# Designing a minibinder for holo-[acyl-carrier-protein] synthase

A surface that mixes exposed hydrophobic side chains with arginines and lysines sets a binder two competing tasks: shielding the greasy groups from water while leaving the charges solvated or paired. The site considered here is such a surface, on holo-[acyl-carrier-protein] synthase from a Marinimicrobia bacterium. Every structure and binding outcome described below is computed rather than measured.

The target, which may be one domain of the enzyme: MISVGTDIVKVSRIKKLLNNERFIHRVYSKKEIDYCLSRPYPELSFSGKFAGKEAVKKALYSSGRIKYIPTFKSIQILNKKDFSPFVEIDITGFYQNIVFYISVSHEKNYAIAFVHADIN

The starting design, a 78-residue minibinder: MSLDEFVDDLEAAAPESLGIDYLRLPRSIADKYRPLFRKYGIRPKQDGDGYRVSLADSEYNPDDLLVILLILFADDNQ

Structure prediction before any mutation:
């Protein structure tokens, strides 16, 4: 079964929230934080990952197949060496037969993510 | 009041979250934050001697509800 989700996030909203350590650590894993802080414009990277997490949640929710949507923190939007994103759900035993495909883009004021979930 | 106090109140109030689509709050905590809930259209529903808080028609881990409430609280405190 194929399900999709997309999300758009205003960067300024996320930037305001990044001033709060409890927000950061409830939403992002250590891997995600380290990556974002390594980037020239961390607020863009944080916003892109937030949009990615929301897009994953929407794809899982709209499928009608997932009873409990994973938390923001457990939905990790990680990066390969070429900086391309990929999804990793950090929950032992979570839905073993789901393959995620993700694209993230950001421009000055907004970040957008698109997720394709192949759920079996 | 501070964002840290808000988080402490919510975390102390909901230690027994069961991975269902609501957060259960004691009356004192629900009353303390009722103006915030009202402003954003969140209607706590009475459940015994406490209240249930949920976002309509969506499935949440209670920790995600806390994240959403943090966002709303931060937007409200300028």
């Amino acid at each position: 079964m194929i399900s999709v989700g997309t999300d758009i996030v205003k960067v300024s909203r996320i930037k305001k929230l990044l001033n709060n350590e409890r927000f950061i650590h409830r939403v992002y894993s250590k891997k995600e934080i380290d990556y974002c802080l390594s980037r020239p414009y961390p607020e863009l990277s944080f916003s892109g990952k937030f949009a990615g997490k929301e897009a994953v949640k929407k794809a899982l929710y709209s499928s009608g197949r997932i009873k409990y949507i994973p938390t923001f923190k457990s939905i990790q939007i990680l990066n390969k060496k070429d900086f391309s994103p990929f999804v990793e759900i950090d929950i032992t035993g979570f839905y073993q037969n789901i393959v995620f495909y993700i694209s993230v883009s950001h421009e000055k004021n907004y970040a957008i993510a698109f997720v394709h979930a192949d759920i079996n | 009041m501070s964002l840290d106090e808000f988080v402490d109140d919510l975390e102390a109030a909901a230690p027994e979250s069961l991975g269902i689509d609501y957060l259960r709050l004691p009356r004192s905590i629900a009353d303390k934050y009722r103006p915030l809930f009202r402003k954003y259209g969140i209607r706590p529903k009475q459940d015994g001697d406490g209240y249930r808080v949920s976002l309509a028609d969506s499935e949440y881990n209670p920790d995600d509800l806390l994240v959403i409430l943090l966002i709303l609280f931060a937007d409200d405190n300028q």

Each variant is built from the best design so far, the incumbent, and compared with it. The starting design is the first incumbent, and it has no reliably modelled position on the target.

## The binder's third helix

What happens with serine in place of Asp64 and glutamine in place of Asp75, both in the binder's third helix? The pair is predicted to weaken binding and is dropped. It removes negative charge from a binder facing a basic site, but neither design docks convincingly, so no contact accounts for the result.

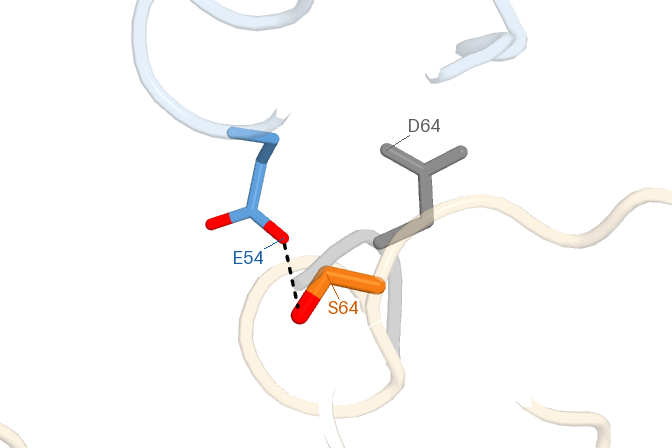
Serine in place of Asp64 near target Glu54, with the old binder laid onto the new pose; close-ups show the old side chain gray, the new one orange and target residues blue. Each close-up shows one of several predicted models, with close polar atoms joined by dashes; a bond that most other predictions lack is treated as absent in the text.

How does leucine in place of Ile71, in the same helix, compare? Predicted binding is essentially unchanged. The variant does take up a definite position, with Leu71 against the target's Arg13, Leu17 and Phe50, a plausible setting for an aliphatic side chain. That brings no overall advantage, so Ile71 stays.

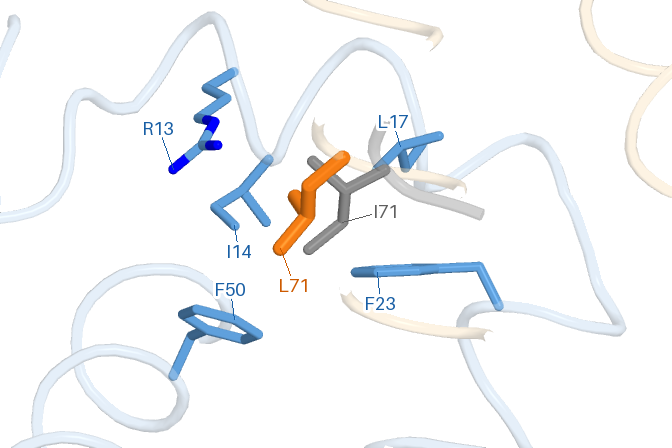
Leucine in place of Ile71, with target Arg13, Ile14, Leu17, Phe23 and Phe50.

What about glycine in place of Asp4, in the first helix, together with leucine in place of Val67, in the third? The combination is computed to be unfavorable. Glycine tends to loosen helices and leucine needs more room than valine, but without a dependable model of the complex neither can be singled out.

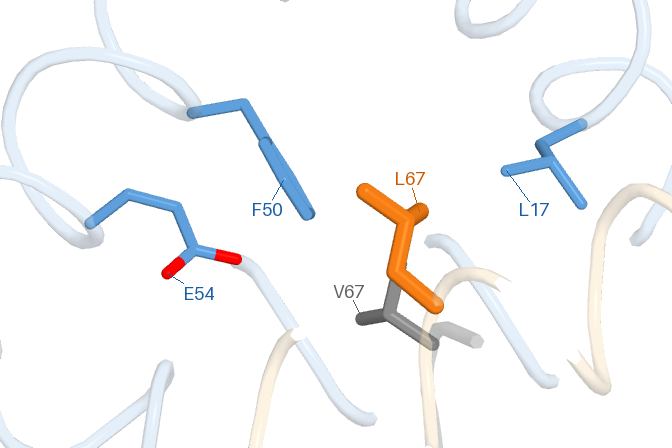
Leucine in place of Val67 near target Leu17, Phe50 and Glu54, with the old binder laid onto the new pose.

And with glutamate in place of both Asp4 and Val67? This variant is predicted to impair binding. The first mutation lengthens an acid, while the second puts a charge where a hydrophobic group was. The binder's placement remains uncertain, leaving the cause open, and both original residues stay.

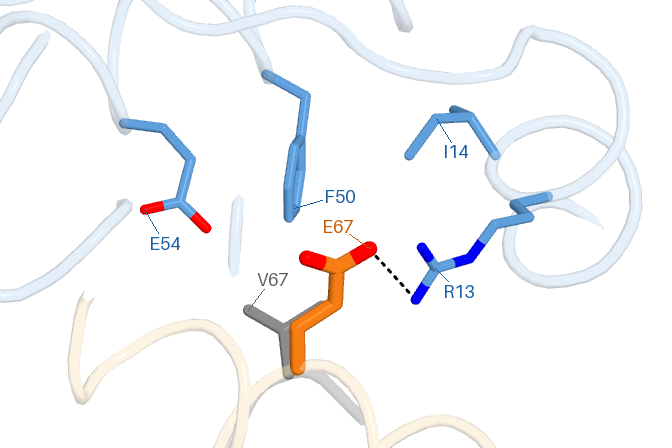
Glutamate in place of Val67 near target Arg13, Ile14, Phe50 and Glu54, with the old binder laid onto the new pose.

What does alanine in place of Asp75 do by itself? It is predicted to destabilize the complex and is set aside. Alanine suits helices well, so the missing carboxylate is a likelier cause than a disturbed fold, although there are no trustworthy contacts to confirm this.

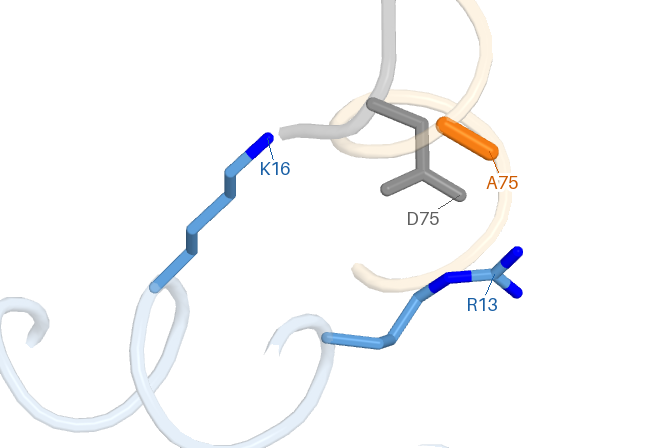
Alanine in place of Asp75, with target Arg13 and Lys16.

How does the binder respond to glutamate in place of Asp64? The mutation is computed to be unfavorable, and the aspartate stays. The charge is the same and the side chain is one methylene longer, suggesting that reach or shape matters here. Neither model is settled enough to show how.

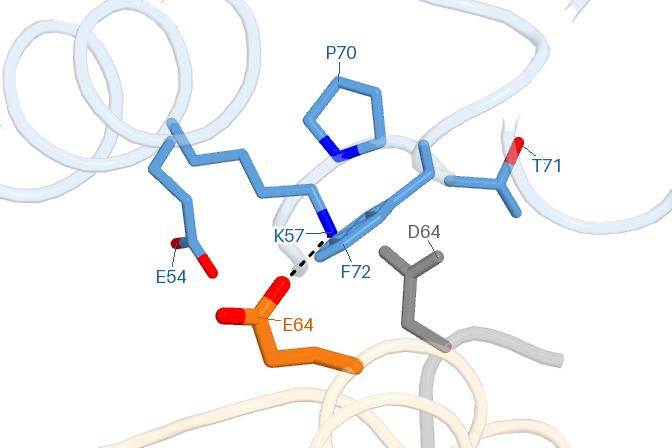
Glutamate in place of Asp64, with target Glu54, Lys57, Pro70, Thr71 and Phe72.

What is the effect of serine in place of Asp64 alone? It is predicted to weaken binding, so it too is discarded. The docking is still unresolved, but a small, neutral hydroxyl apparently cannot stand in for aspartate. This mutation may therefore account for some of the loss seen when it accompanies Gln75.

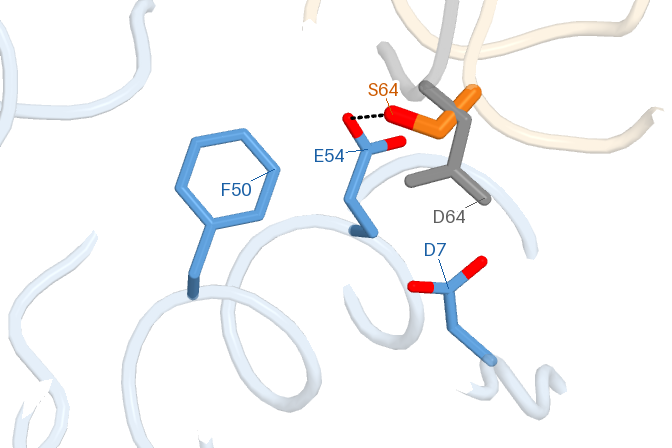
Serine in place of Asp64 near target Asp7, Phe50 and Glu54, with the old binder laid onto the new pose.

Where does serine in place of Ile71 lead? It is predicted to impair binding, and the variant finds no clear seat on the target. Since leucine is tolerated here and lies against hydrophobic target residues, the position probably needs nonpolar bulk. The starting design remains the incumbent.

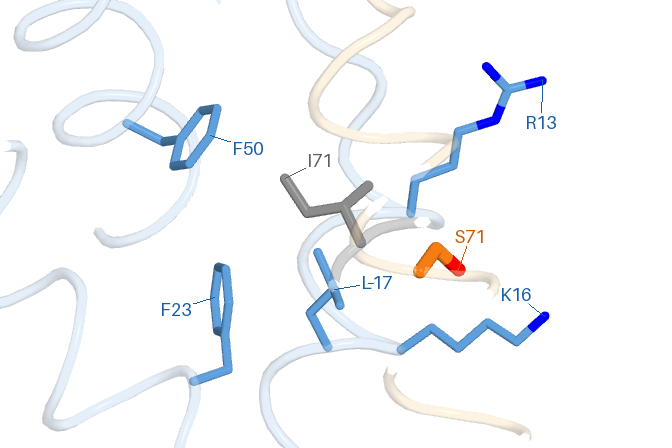
Serine in place of Ile71, with target Arg13, Lys16, Leu17, Phe23 and Phe50.

## The loop before the third helix and the adjoining face

What follows from leucine in place of Glu59, in the binder's loop, combined with glutamate in place of Asp64? The pair is predicted to destabilize the complex and is not kept. No reliable contacts emerge. Because Glu64 is computed to be unfavorable alone, the result says little about Leu59.

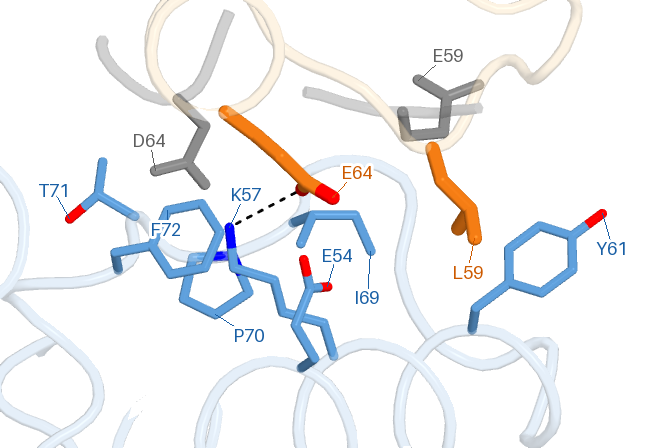
Leucine in place of Glu59 and glutamate in place of Asp64, with target Glu54, Lys57, Tyr61, Ile69, Pro70, Thr71 and Phe72.

What comes of valine in place of Ile29, in the second helix, along with proline in place of Glu59? The modelled interface improves, and this variant becomes the incumbent. The binder now has a defined position, with Pro59 resting on the target's Tyr61. Proline rings pack well against aromatic rings and also stiffen loops, either of which may help. Val29 makes no consistent contact with the target, but it could act through the binder's fold, so the credit cannot be divided.

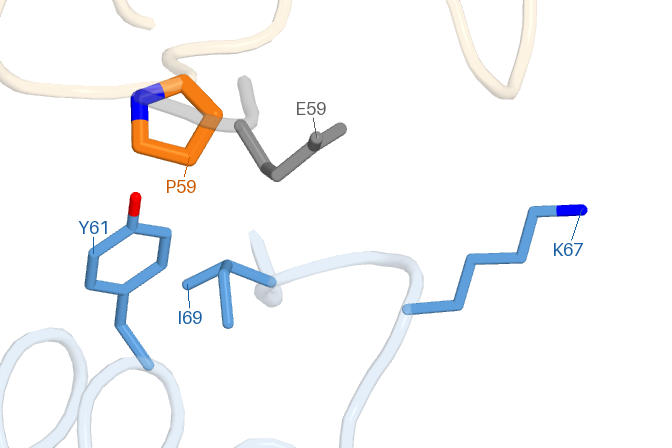
Proline in place of Glu59, with target Tyr61, Lys67 and Ile69.

How does isoleucine in place of Leu70, in the third helix, fare? It is predicted to strengthen binding and is carried forward. Leu70 lies against the target's Phe23, whereas Ile70 keeps that contact and also reaches Leu17. The two side chains are isomers, so the gain probably comes from shape, with branching nearer the backbone fitting this hydrophobic patch more closely.

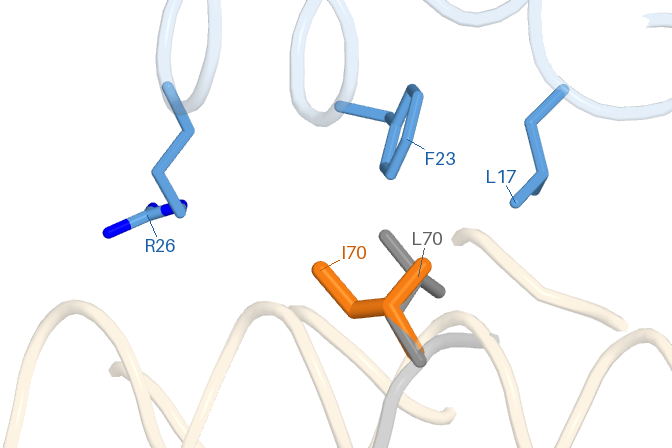
Isoleucine in place of Leu70, with target Leu17, Phe23 and Arg26.

What does phenylalanine in place of Asp64 do to this incumbent? The modelled interface deteriorates sharply, and the mutation is rejected. The binder's Asp64 forms a salt bridge with the target's Lys57, accepts a hydrogen bond from the backbone of Phe72, and nestles against Thr71 and Phe72. Phenylalanine can make neither polar interaction, and the binder loses its defined position altogether. Serine and glutamate also fare worse in the starting design, which suggests that the spot needs both aspartate's charge and its short reach.

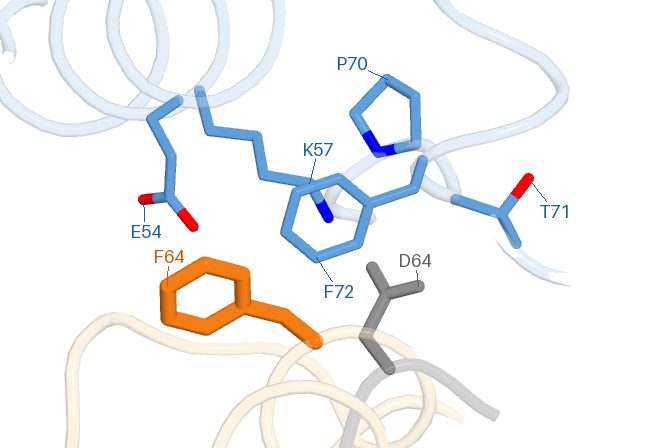
Phenylalanine in place of Asp64, with target Glu54, Lys57, Pro70, Thr71 and Phe72.

And leucine in place of Ser58, in the loop? This mutation is predicted to stabilize the complex and joins the incumbent. Serine has no lasting contact with the target, while leucine lies against the target's Lys58 and Tyr61. The lysine's hydrocarbon stem and the tyrosine's ring plausibly give it a nonpolar surface to cover.

The binder also seems to settle differently. Its Asp4 gains a salt bridge with target Arg22, its Tyr60 meets Glu54 and its Val67 meets Phe50, while its Ile71 loses touch with Arg13. The benefit may thus extend beyond the leucine's own contacts.

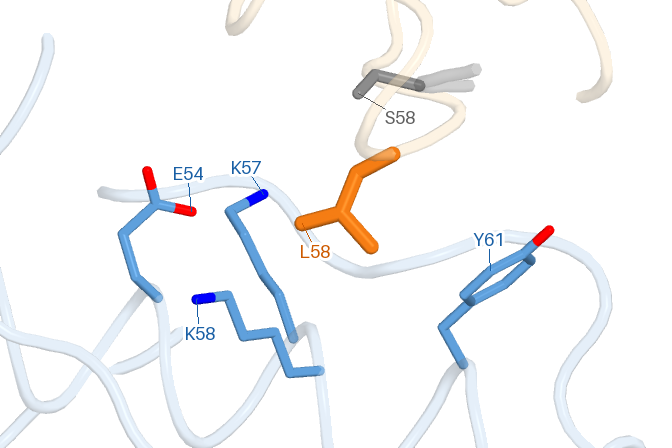
Leucine in place of Ser58, with target Glu54, Lys57, Lys58 and Tyr61.

## The rim of the interface

What results from tyrosine in place of Leu72 and glutamate in place of Asp75, toward the end of the third helix? Together they are predicted to improve binding, and both are kept. Tyr72 only grazes the target's Arg13, as the leucine does. Glu75 retains the aspartate's packing and salt bridge with Arg13 but gives up its salt bridge with Lys16.

Nearby, the binder's Gln78 gains a hydrogen bond to Lys16, and its Ile71 again touches Arg13. A small repositioning of the helix end could explain the gain, but neither mutation is tested alone.

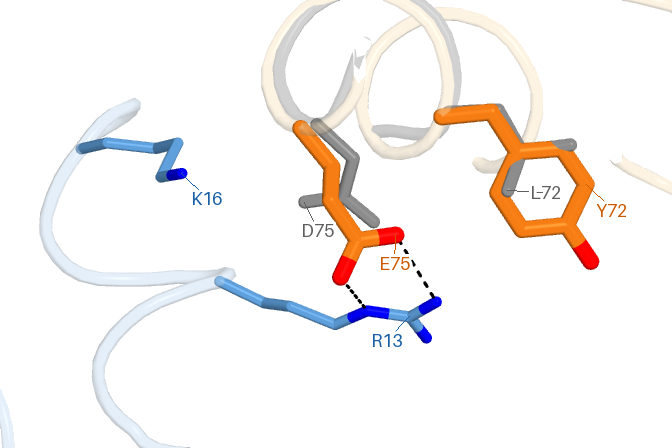
Tyrosine in place of Leu72 and glutamate in place of Asp75, with target Arg13 and Lys16.

What about isoleucine in place of Val7, in the first helix, with alanine in place of Arg34, in the second? The modelled interface is about as good as before, so the incumbent stands. Either residue at binder position 7 leans on the target's Arg22, and neither residue at 34 engages the target steadily. The extra carbon of isoleucine seems to find nothing new to cover.

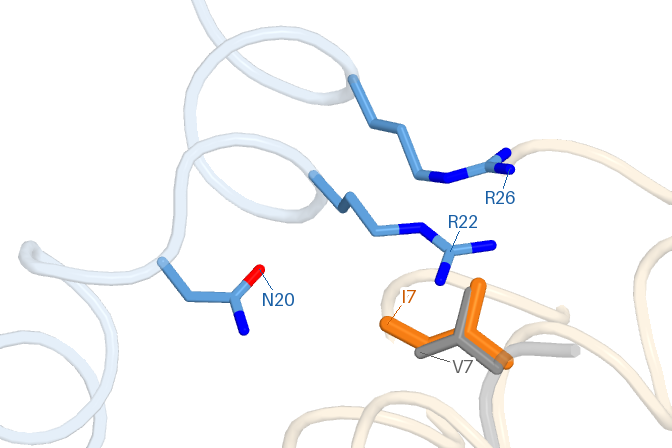
Isoleucine in place of Val7, with target Asn20, Arg22 and Arg26.

How does arginine in place of Gln46, on the binder's second strand, turn out? It is computed to be neutral and is not adopted. Neither side chain keeps up a contact with the target, so the added positive charge is probably too distant from the basic site to matter.

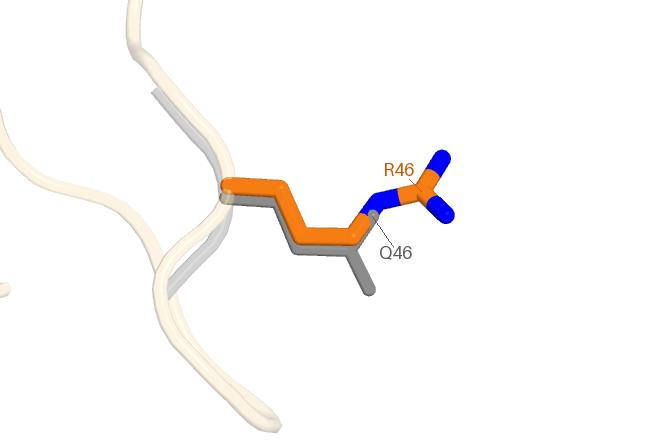
Arginine in place of Gln46, with no target residue close enough to be drawn.

What happens with serine in place of Asn61, in the loop? Predicted binding hardly changes, and the asparagine stays. It brushes the target's Ile69, Pro70 and Thr71, while the shorter serine brushes only Thr71. These glancing contacts appear to contribute little.

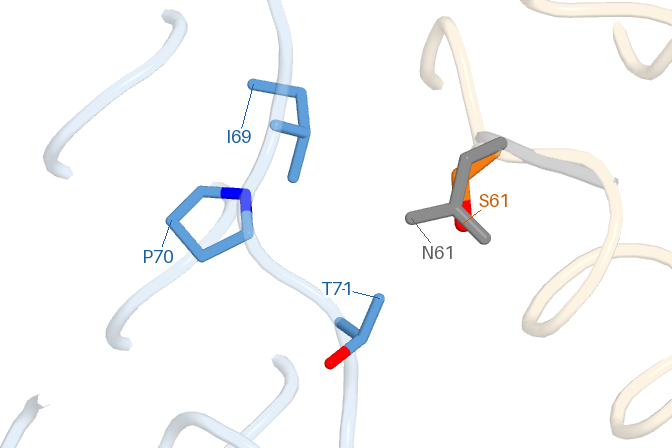
Serine in place of Asn61, with target Ile69, Pro70 and Thr71.

## The assembled interface

The best design overall carries Val29, Leu58, Pro59, Ile70, Tyr72 and Glu75. It is predicted to bind far better than the starting design, and its interface is modelled with confidence.

Its sequence: MSLDEFVDDLEAAAPESLGIDYLRLPRSVADKYRPLFRKYGIRPKQDGDGYRVSLADLPYNPDDLLVILIIYFAEDNQ

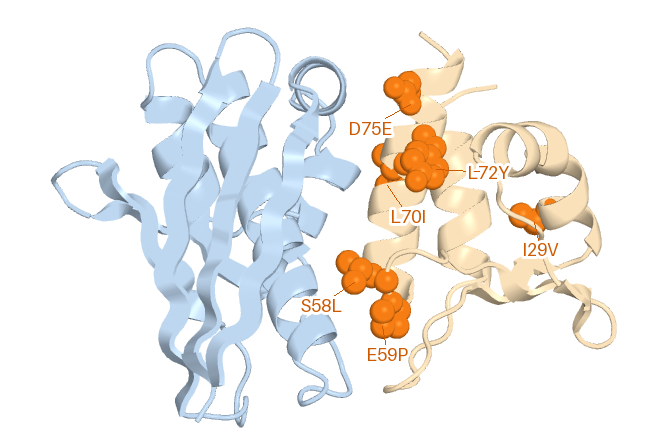
The whole final complex, with the target pale blue, the binder pale orange and the side chains that differ from the start as orange spheres.

What does this target want from a binder? At the center, the predictions favor aliphatic side chains along the binder's third helix. Val67, Ile68, Ile70 and Ile71 together cover the target's Leu17, Phe23, Val27, Phe50 and Phe72, flanked by binder Leu66 and Ala74. Isoleucine is preferred to leucine at 70, while the two perform alike at 71.

In the loop, the models favor nonpolar residues at 58 and 59, with leucine and proline meeting target Tyr61. Beside them, binder Tyr60 hydrogen-bonds to target Glu54 and lies against Lys57 and Phe72.

Around this core, the predictions favor acids facing the target's basic residues. Binder Asp64, paired with target Lys57 and the Phe72 backbone, does better than every replacement tried. Binder Glu75 pairs with Arg13, and Gln78 hydrogen-bonds to Lys16. From the first helix, Asp4, Asp8 and Glu11 pair with target Arg22, and Glu11 also reaches Arg26, though none of these three is tested alone.

The predictions argue against replacing Asp64, putting a small polar residue at 71, or removing the acid at 75. The mutations tried at binder positions 7, 34, 46 and 61 offer little computed gain.